# Substitutions in a minibinder against the phosphatase KdsC

The target was KdsC, the 3-deoxy-D-manno-octulosonate 8-phosphate phosphatase from Bacteroidota. The binding site combined a largely hydrophobic loop with neighbouring helices bearing several charged side chains.

Target sequence: MNYKIKLEEIKLFVFDYDGVFTDGIVLLMEDGSNVRQANTRDGFAVQWAVKQGMKIAILTGGKEEAVRSRMKLLGVEEVHMGCHNKLQSLKDLCERLDVSLDKVLYMGDDIPDYPAMKEVGLAVCPNDAATDILEIAHYVSPLNGGRGCVRDILEQVMRLKEIWSSENSYKW

Starting binder, 77 residues: SPYDDPDPNPGDGDVNDEQFKAKADSLFDIYYDTHQRIWKELGGEERAANMIRAYERLLRRFDKLERRHARWKRKQQ

Here is the predicted structure of the unmutated complex.
């Protein structure tokens, strides 16, 4: 398995939100809202990656617009909410962007991600992903969902491409 | 520990562009190999601890390599 070579060939980085950018916990408020936290280390990595020209997309089954607002603030243009069929949403996105599935990295953590993860060039997951996901991932991050697993993979890519310079990142 | 892999790039000398590419490749190759061995051979808390150790080691070694490369680049100016 040529993990490093595949990682360098990725043209589109796709992430689930819950269980990936979060630990999967949602606060159920009495007014009916579902509150989520955001990880600032992942946020920095996403924002820096986008500024370096990396194509990042979010595919989530969740519908809370705070997620879209956060991702757009980080510069992510492709934020797809309410996804009931992750694989079909991914195929539609790839067709529109003219990206082959074998050039996609997909990070997911649970059963809804499984069909998409079977089709992409590089399937990755957080350390605490569901058992079925752990079994099919090409790389399991040492970090849990919501605890830096997104930054783990993006930082690896940017270091390999020589765009994760401490000097350049300090000039943000 | 059998998972404390050796530094593939010992020393602290300046590193030019071509050396940086090759040495960075070596860091990721070692990390991936060690990571896969940990994943397949260990479980539970021992696996978790060793995976974090390997990850942190990669970051430290990469930071050192980047400083060696930046030092060389400043001398070219």
């Amino acid at each position: 398995m040529n993990y490093k070579i595949k990682l360098e060939e990725i043209k589109l980085f796709v992430f689930d939100y819950d269980g990936v950018f979060t630990d999967g916990i949602v606060l159920l408020m009495e007014d009916g809202s579902n509150v989520r936290q955001a990880n600032t280390r992942d946020g920095f990595a996403v924002q820096w990656a986008v500024k370096q020209g990396m194509k990042i997309a979010i595919l989530t089954g969740g519908k809370e617009e705070a997620v879209r607002s956060r991702m757009k603030l980080l510069g992510v243009e492709e934020v797809h909410m309410g996804c009931h069929n992750k694989l079909q949403s991914l195929k539609d996105l790839c067709e529109r962007l003219d990206v082959s599935l074998d050039k996609v990295l997909y990070m997911g953590d649970d059963i809804p991600d499984y069909p998409a993860m079977k089709e992409v060039g590089l399937a990755v997951c957080p350390n605490d992903a569901a058992t079925d996901i752990l079994e099919i991932a090409h790389y399991v991050s040492p970090l849990n969902g919501g605890r830096g697993c997104v930054r783990d993979i993006l930082e690896q890519v940017m270091r390999l491409k020589e765009i994760w310079s401490s000097e350049n990142s300090y000039k943000w | 520990s059998p998972y404390d892999d050796p530094d593939p790039n010992p020393g602290d000398g300046d590193v030019n562009d071509e050396q940086f590419k090759a040495k960075a490749d070596s860091l990721f190759d070692i990390y991936y190999d060690t990571h896969q061995r940990i994943w397949k051979e260990l479980g539970g808390e021992e696996r978790a601890a060793n995976m974090i150790r390997a990850y942190e080691r990669l970051l430290r070694r990469f930071d050192k390599l980047e400083r060696r490369h930046a030092r060389w680049k400043r001398k070219q100016q």

All structures and binding changes described here were computed, and none was measured at the bench.

In the starting model, binder helix 1 laid a row of aromatic side chains across the site, while helix 2 ran from target P142 to target R159. Each round modified the baseline, meaning the best design up to that point.

## Round 1: Y31G

With Y31G, predicted binding weakened sharply. The tyrosine had rested against target Y139 and hydrogen-bonded to it, whereas the variant could not be placed reliably. Glycine offers neither interaction and may also have loosened helix 1. The starting design remained the baseline.

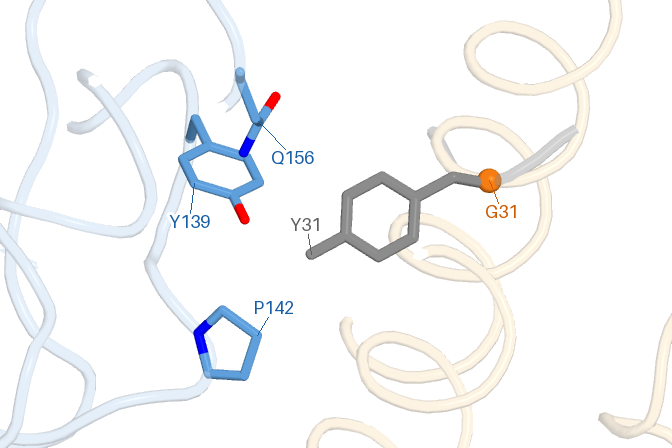
Y31G overlaid on the baseline pose near target Y139, P142 and Q156, with the old side chain gray, the new one orange and target residues blue. The close-ups each come from a single predicted structure, whose polar contacts are dashed; the text goes by what most predictions agree on, which may be fewer bonds.

## Round 2: F20A and D29S

F20A with D29S amounted to a large downgrade in modelled binding, and both were dropped. On helix 1, F20 had leaned on target E162, while D29 only grazed target K4. No dependable pose emerged. Losing the phenyl ring is a plausible cause, but the two effects could not be separated.

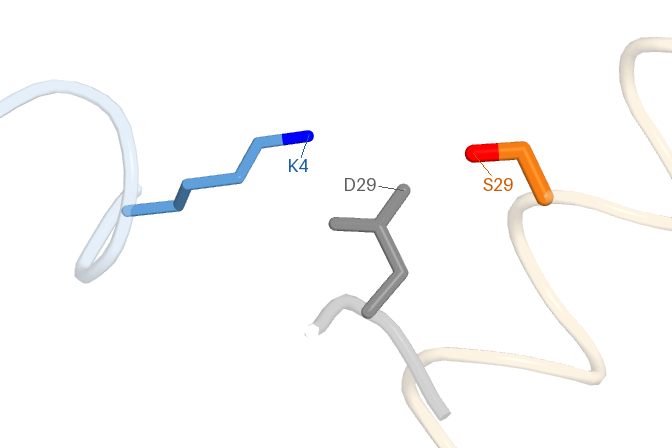
D29S overlaid on the baseline pose beside target K4.

## Round 3: A48Q

When the binder carried A48Q, its predicted affinity rose substantially. Alanine at this helix 2 position had made no lasting contact. Glutamine reached the target loop, lying against N127 and hydrogen-bonding to N144 and the backbone of P142. Its length and amide apparently suited polar groups that a methyl could not engage. Binder L59 also settled against target R159, and this variant became the baseline.

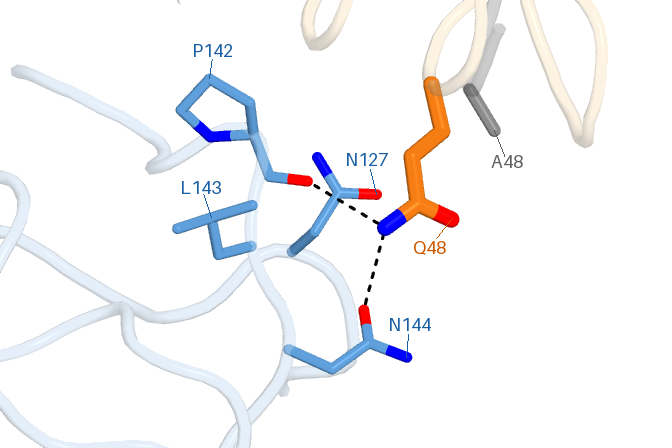
A48Q with target N127, P142, L143 and N144.

## Round 4: H35N

With H35N, computed binding weakened, so histidine stayed. From helix 1, its ring had contacted target Y139 and P142 and formed a hydrogen bond to the target backbone at V140. Asparagine merely brushed Y139 and V140, probably being too small to fill that space and reach the backbone.

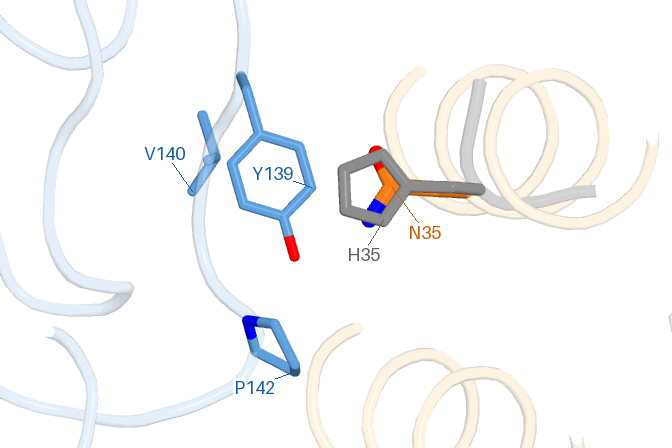
H35N with target Y139, V140 and P142.

## Round 5: Q36D and L59R

Q36D with L59R was a severe predicted downgrade and was not kept. Q36 on helix 1 had skimmed target H138, and L59 on helix 2 had lain against target R159. The variant's placement was uncertain. Repulsion between arginines may have contributed, as may aspartate's poor helix propensity.

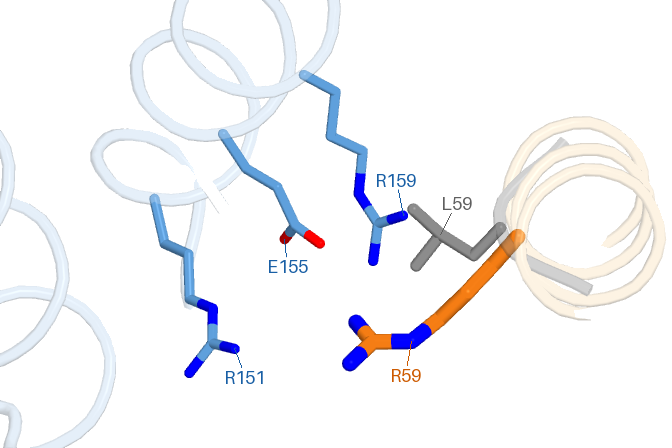
L59R overlaid on the baseline pose near target R151, E155 and R159.

## Round 6: F62L and K73R

Once the binder carried F62L and K73R, both on helix 2, its expected affinity rose. Leucine sat against target R159 as phenylalanine had, and position 73 had no stable contact before or after. Elsewhere, binder Y32 gained packing with target K4 and a hydrogen bond to target Q156, while binder E66 met target S165. The smaller leucine may have let the helices seat better, although neither substitution was tested alone. Both joined A48Q in the baseline.

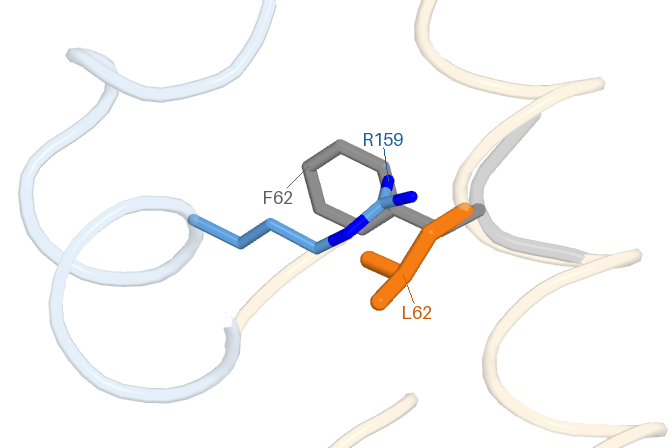
F62L beside target R159.

## Round 7: Y55H

With Y55H, modelled binding fell steeply, and tyrosine was retained. From helix 2 it had covered target P142, L143 and D152. Histidine added a hydrogen bond to D152 but lost L143, and binder H35 and E66 lost their packing with target P142 and S165, respectively. The new bond seemingly could not make up for the smaller ring.

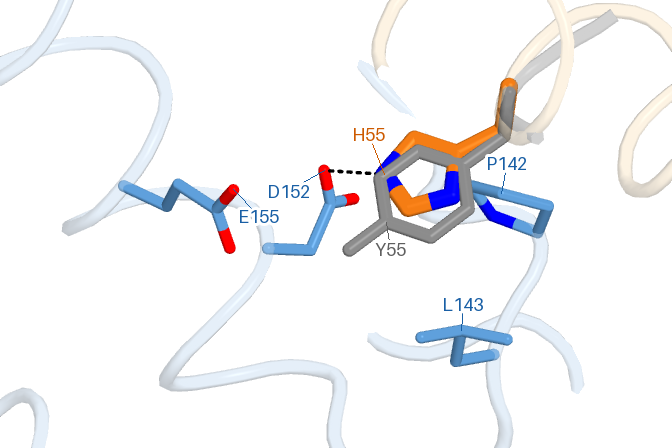
Y55H with target P142, L143, D152 and E155.

## Round 8: L62P

L62P was a major downgrade to predicted binding and was discarded. Leucine had nestled against target R159, but the variant gave no trustworthy pose. Unlike leucine or phenylalanine, proline lacks a backbone amide hydrogen, so it probably distorted helix 2.

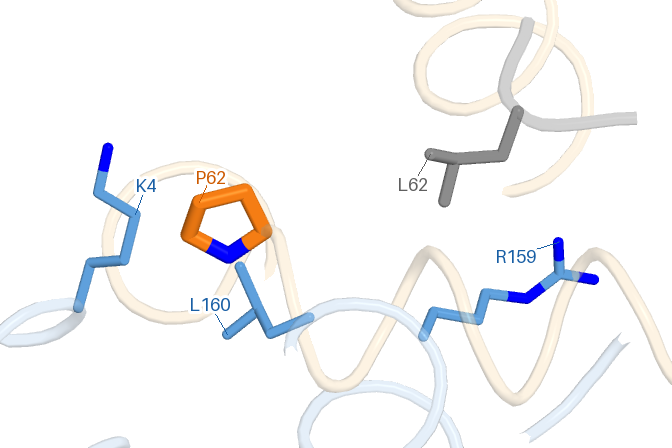
L62P overlaid on the baseline pose near target K4, R159 and L160.

## Round 9: F20P and L62P

When the binder carried F20P and L62P, its computed affinity dropped far below the baseline, which stood. The original side chains had contacted target E162 and R159, respectively, and the variant could not be positioned with confidence. Because L62P alone had been so damaging, this said little about proline in helix 1.

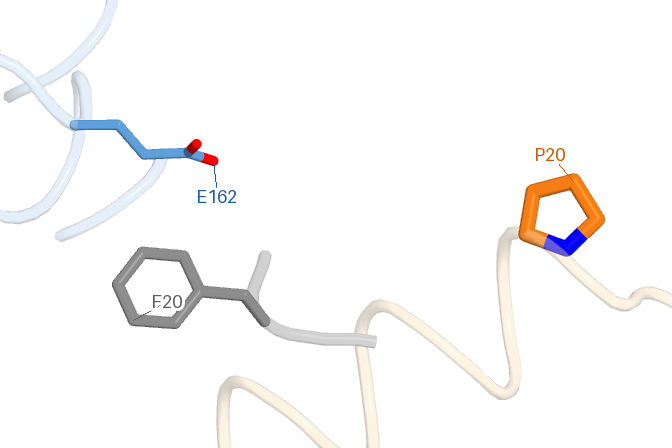
F20P overlaid on the baseline pose beside target E162.

## Round 10: I52E

With I52E, predicted binding weakened greatly, so isoleucine stayed. It had pressed from helix 2 onto target P142, which glutamate scarcely reached. Binder H35 also lost that proline, and binder Q48 lost its packing with target N127 and its hydrogen bond to target N144. A carboxylate likely suited this nonpolar spot poorly and unsettled its neighbours.

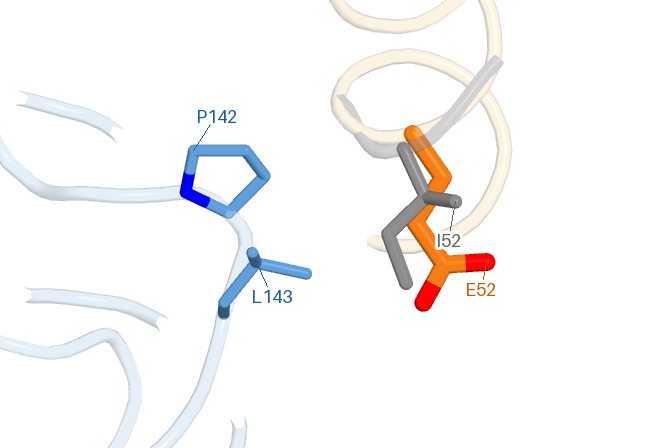
I52E with target P142 and L143.

## Round 11: Y32M and L59A

Y32M with L59A proved a heavy downgrade in modelled binding and was set aside. Y32 on helix 1 had contacted target Y3 and K4 and hydrogen-bonded to target Q156. Methionine touched target Y3 and Y139, without that bond. Alanine gave up L59's faint contacts with target E155 and R159, and binder E66 parted from target S165. The missing phenol may have mattered, though either substitution could have contributed.

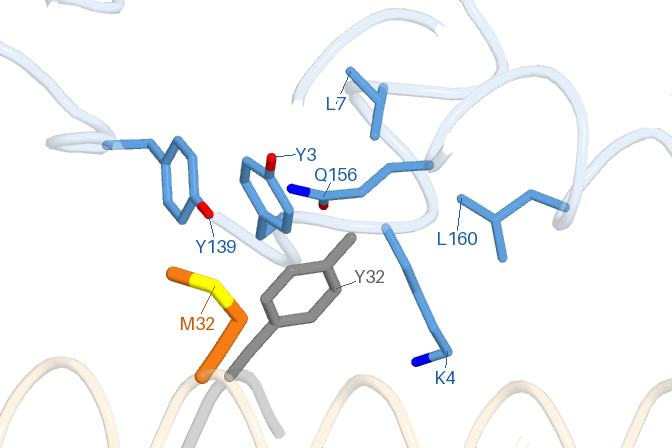
Y32M with target Y3, K4, Y139 and Q156.

## Round 12: Y31N and W39M

When helix 1 carried Y31N and W39M, expected affinity fell a long way, and neither was kept. Asparagine lost target Y139 and only grazed target Y3, while methionine held target V140 but not L134. Binder Y32 shifted from target K4 and Q156 to target M1 and N2, and binder H35 left target P142. Removing both large rings apparently let the helix slip.

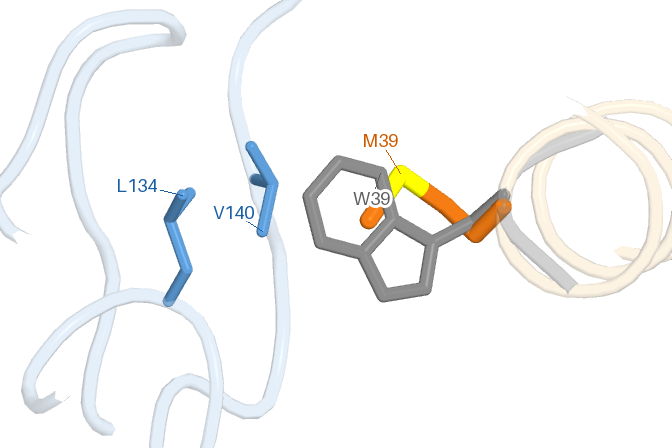
W39M with target L134 and V140.

## Round 13: N50L and E56Q

With N50L and E56Q, computed binding held about steady, leaving the baseline unchanged. Neither helix 2 position engaged the target consistently, before or after. Binder E66 lost target S165, while binder D25 no longer sat near the like-charged target E8. Those shifts were presumably minor or offsetting.

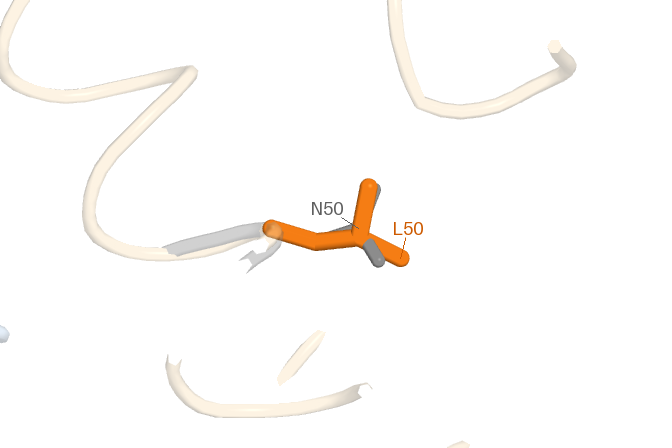
N50L, with no target residue near enough to draw.

## Round 14: D25L

D25L was essentially neutral for predicted binding and was not carried forward. Leucine preserved the packing from helix 1 against target K4 and removed the like-charge pairing with target E8. However, a backbone hydrogen bond involving K4 disappeared, as did binder E66's packing with target S165. Gains and losses may have cancelled.

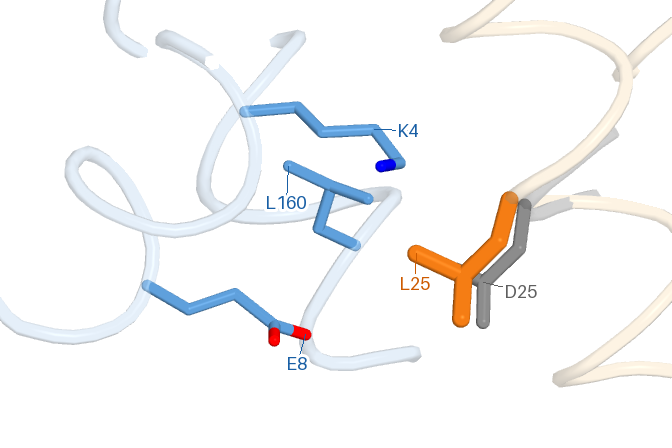
D25L with target K4, E8 and L160.

## Round 15: Y32R and Y55L

When the binder carried Y32R and Y55L, its modelled affinity plunged, and the baseline stood. Y32 had engaged target Y3, K4 and Q156, and Y55 had covered target P142, L143 and D152. No reliable pose was obtained. Arginine may have been repelled by K4, and leucine may have covered too little of the loop.

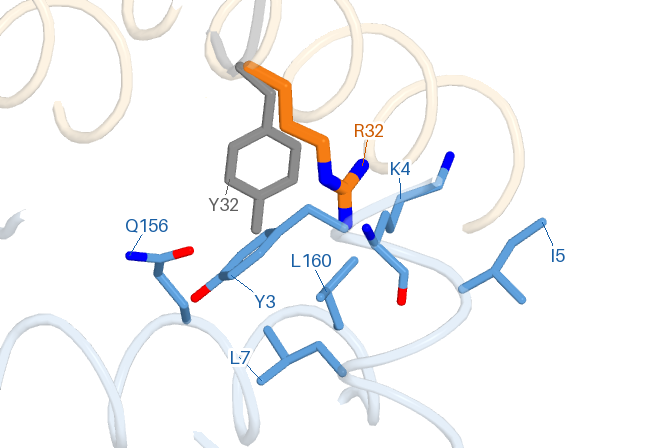
Y32R overlaid on the baseline pose near target Y3, K4, Q156 and L160.

## The design carrying A48Q, F62L and K73R

The best design came from round 6. Its interface was modelled with confidence, and its predicted binding was far better than that of the starting binder.

Final sequence: SPYDDPDPNPGDGDVNDEQFKAKADSLFDIYYDTHQRIWKELGGEERQANMIRAYERLLRRLDKLERRHARWRRKQQ

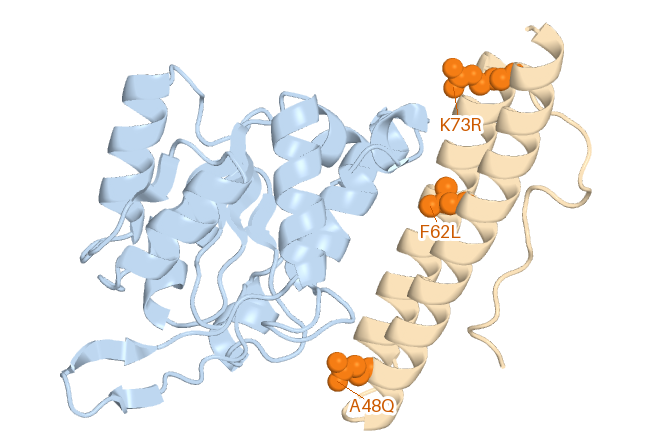
The final complex, with the target pale blue, the binder pale orange and the side chains from A48Q, F62L and K73R as orange spheres.

## What KdsC wants from a binder

The predictions favored close coverage of the loop around target P142. Single substitutions supported glutamine at binder position 48 to reach the loop's polar groups, histidine at 35 to bond to its backbone, a hydrophobic side chain at 52, and tyrosines at 31 and 55. Binder F20, Y32 and W39 also appeared useful, although they were changed only in pairs.

Around target R159, the preferred model had a nonpolar, helix-compatible residue at binder position 62, packing from F28, and salt bridges from D63 and E66. Those last three were never varied. Binder positions 25, 50 and 56 tolerated the substitutions tried.

The predictions argued against shrinking the rings at binder positions 31, 35 and 55, placing an acid at 52, or putting proline at 62. More tentatively, they disfavored positive charge beside target K4 or R159.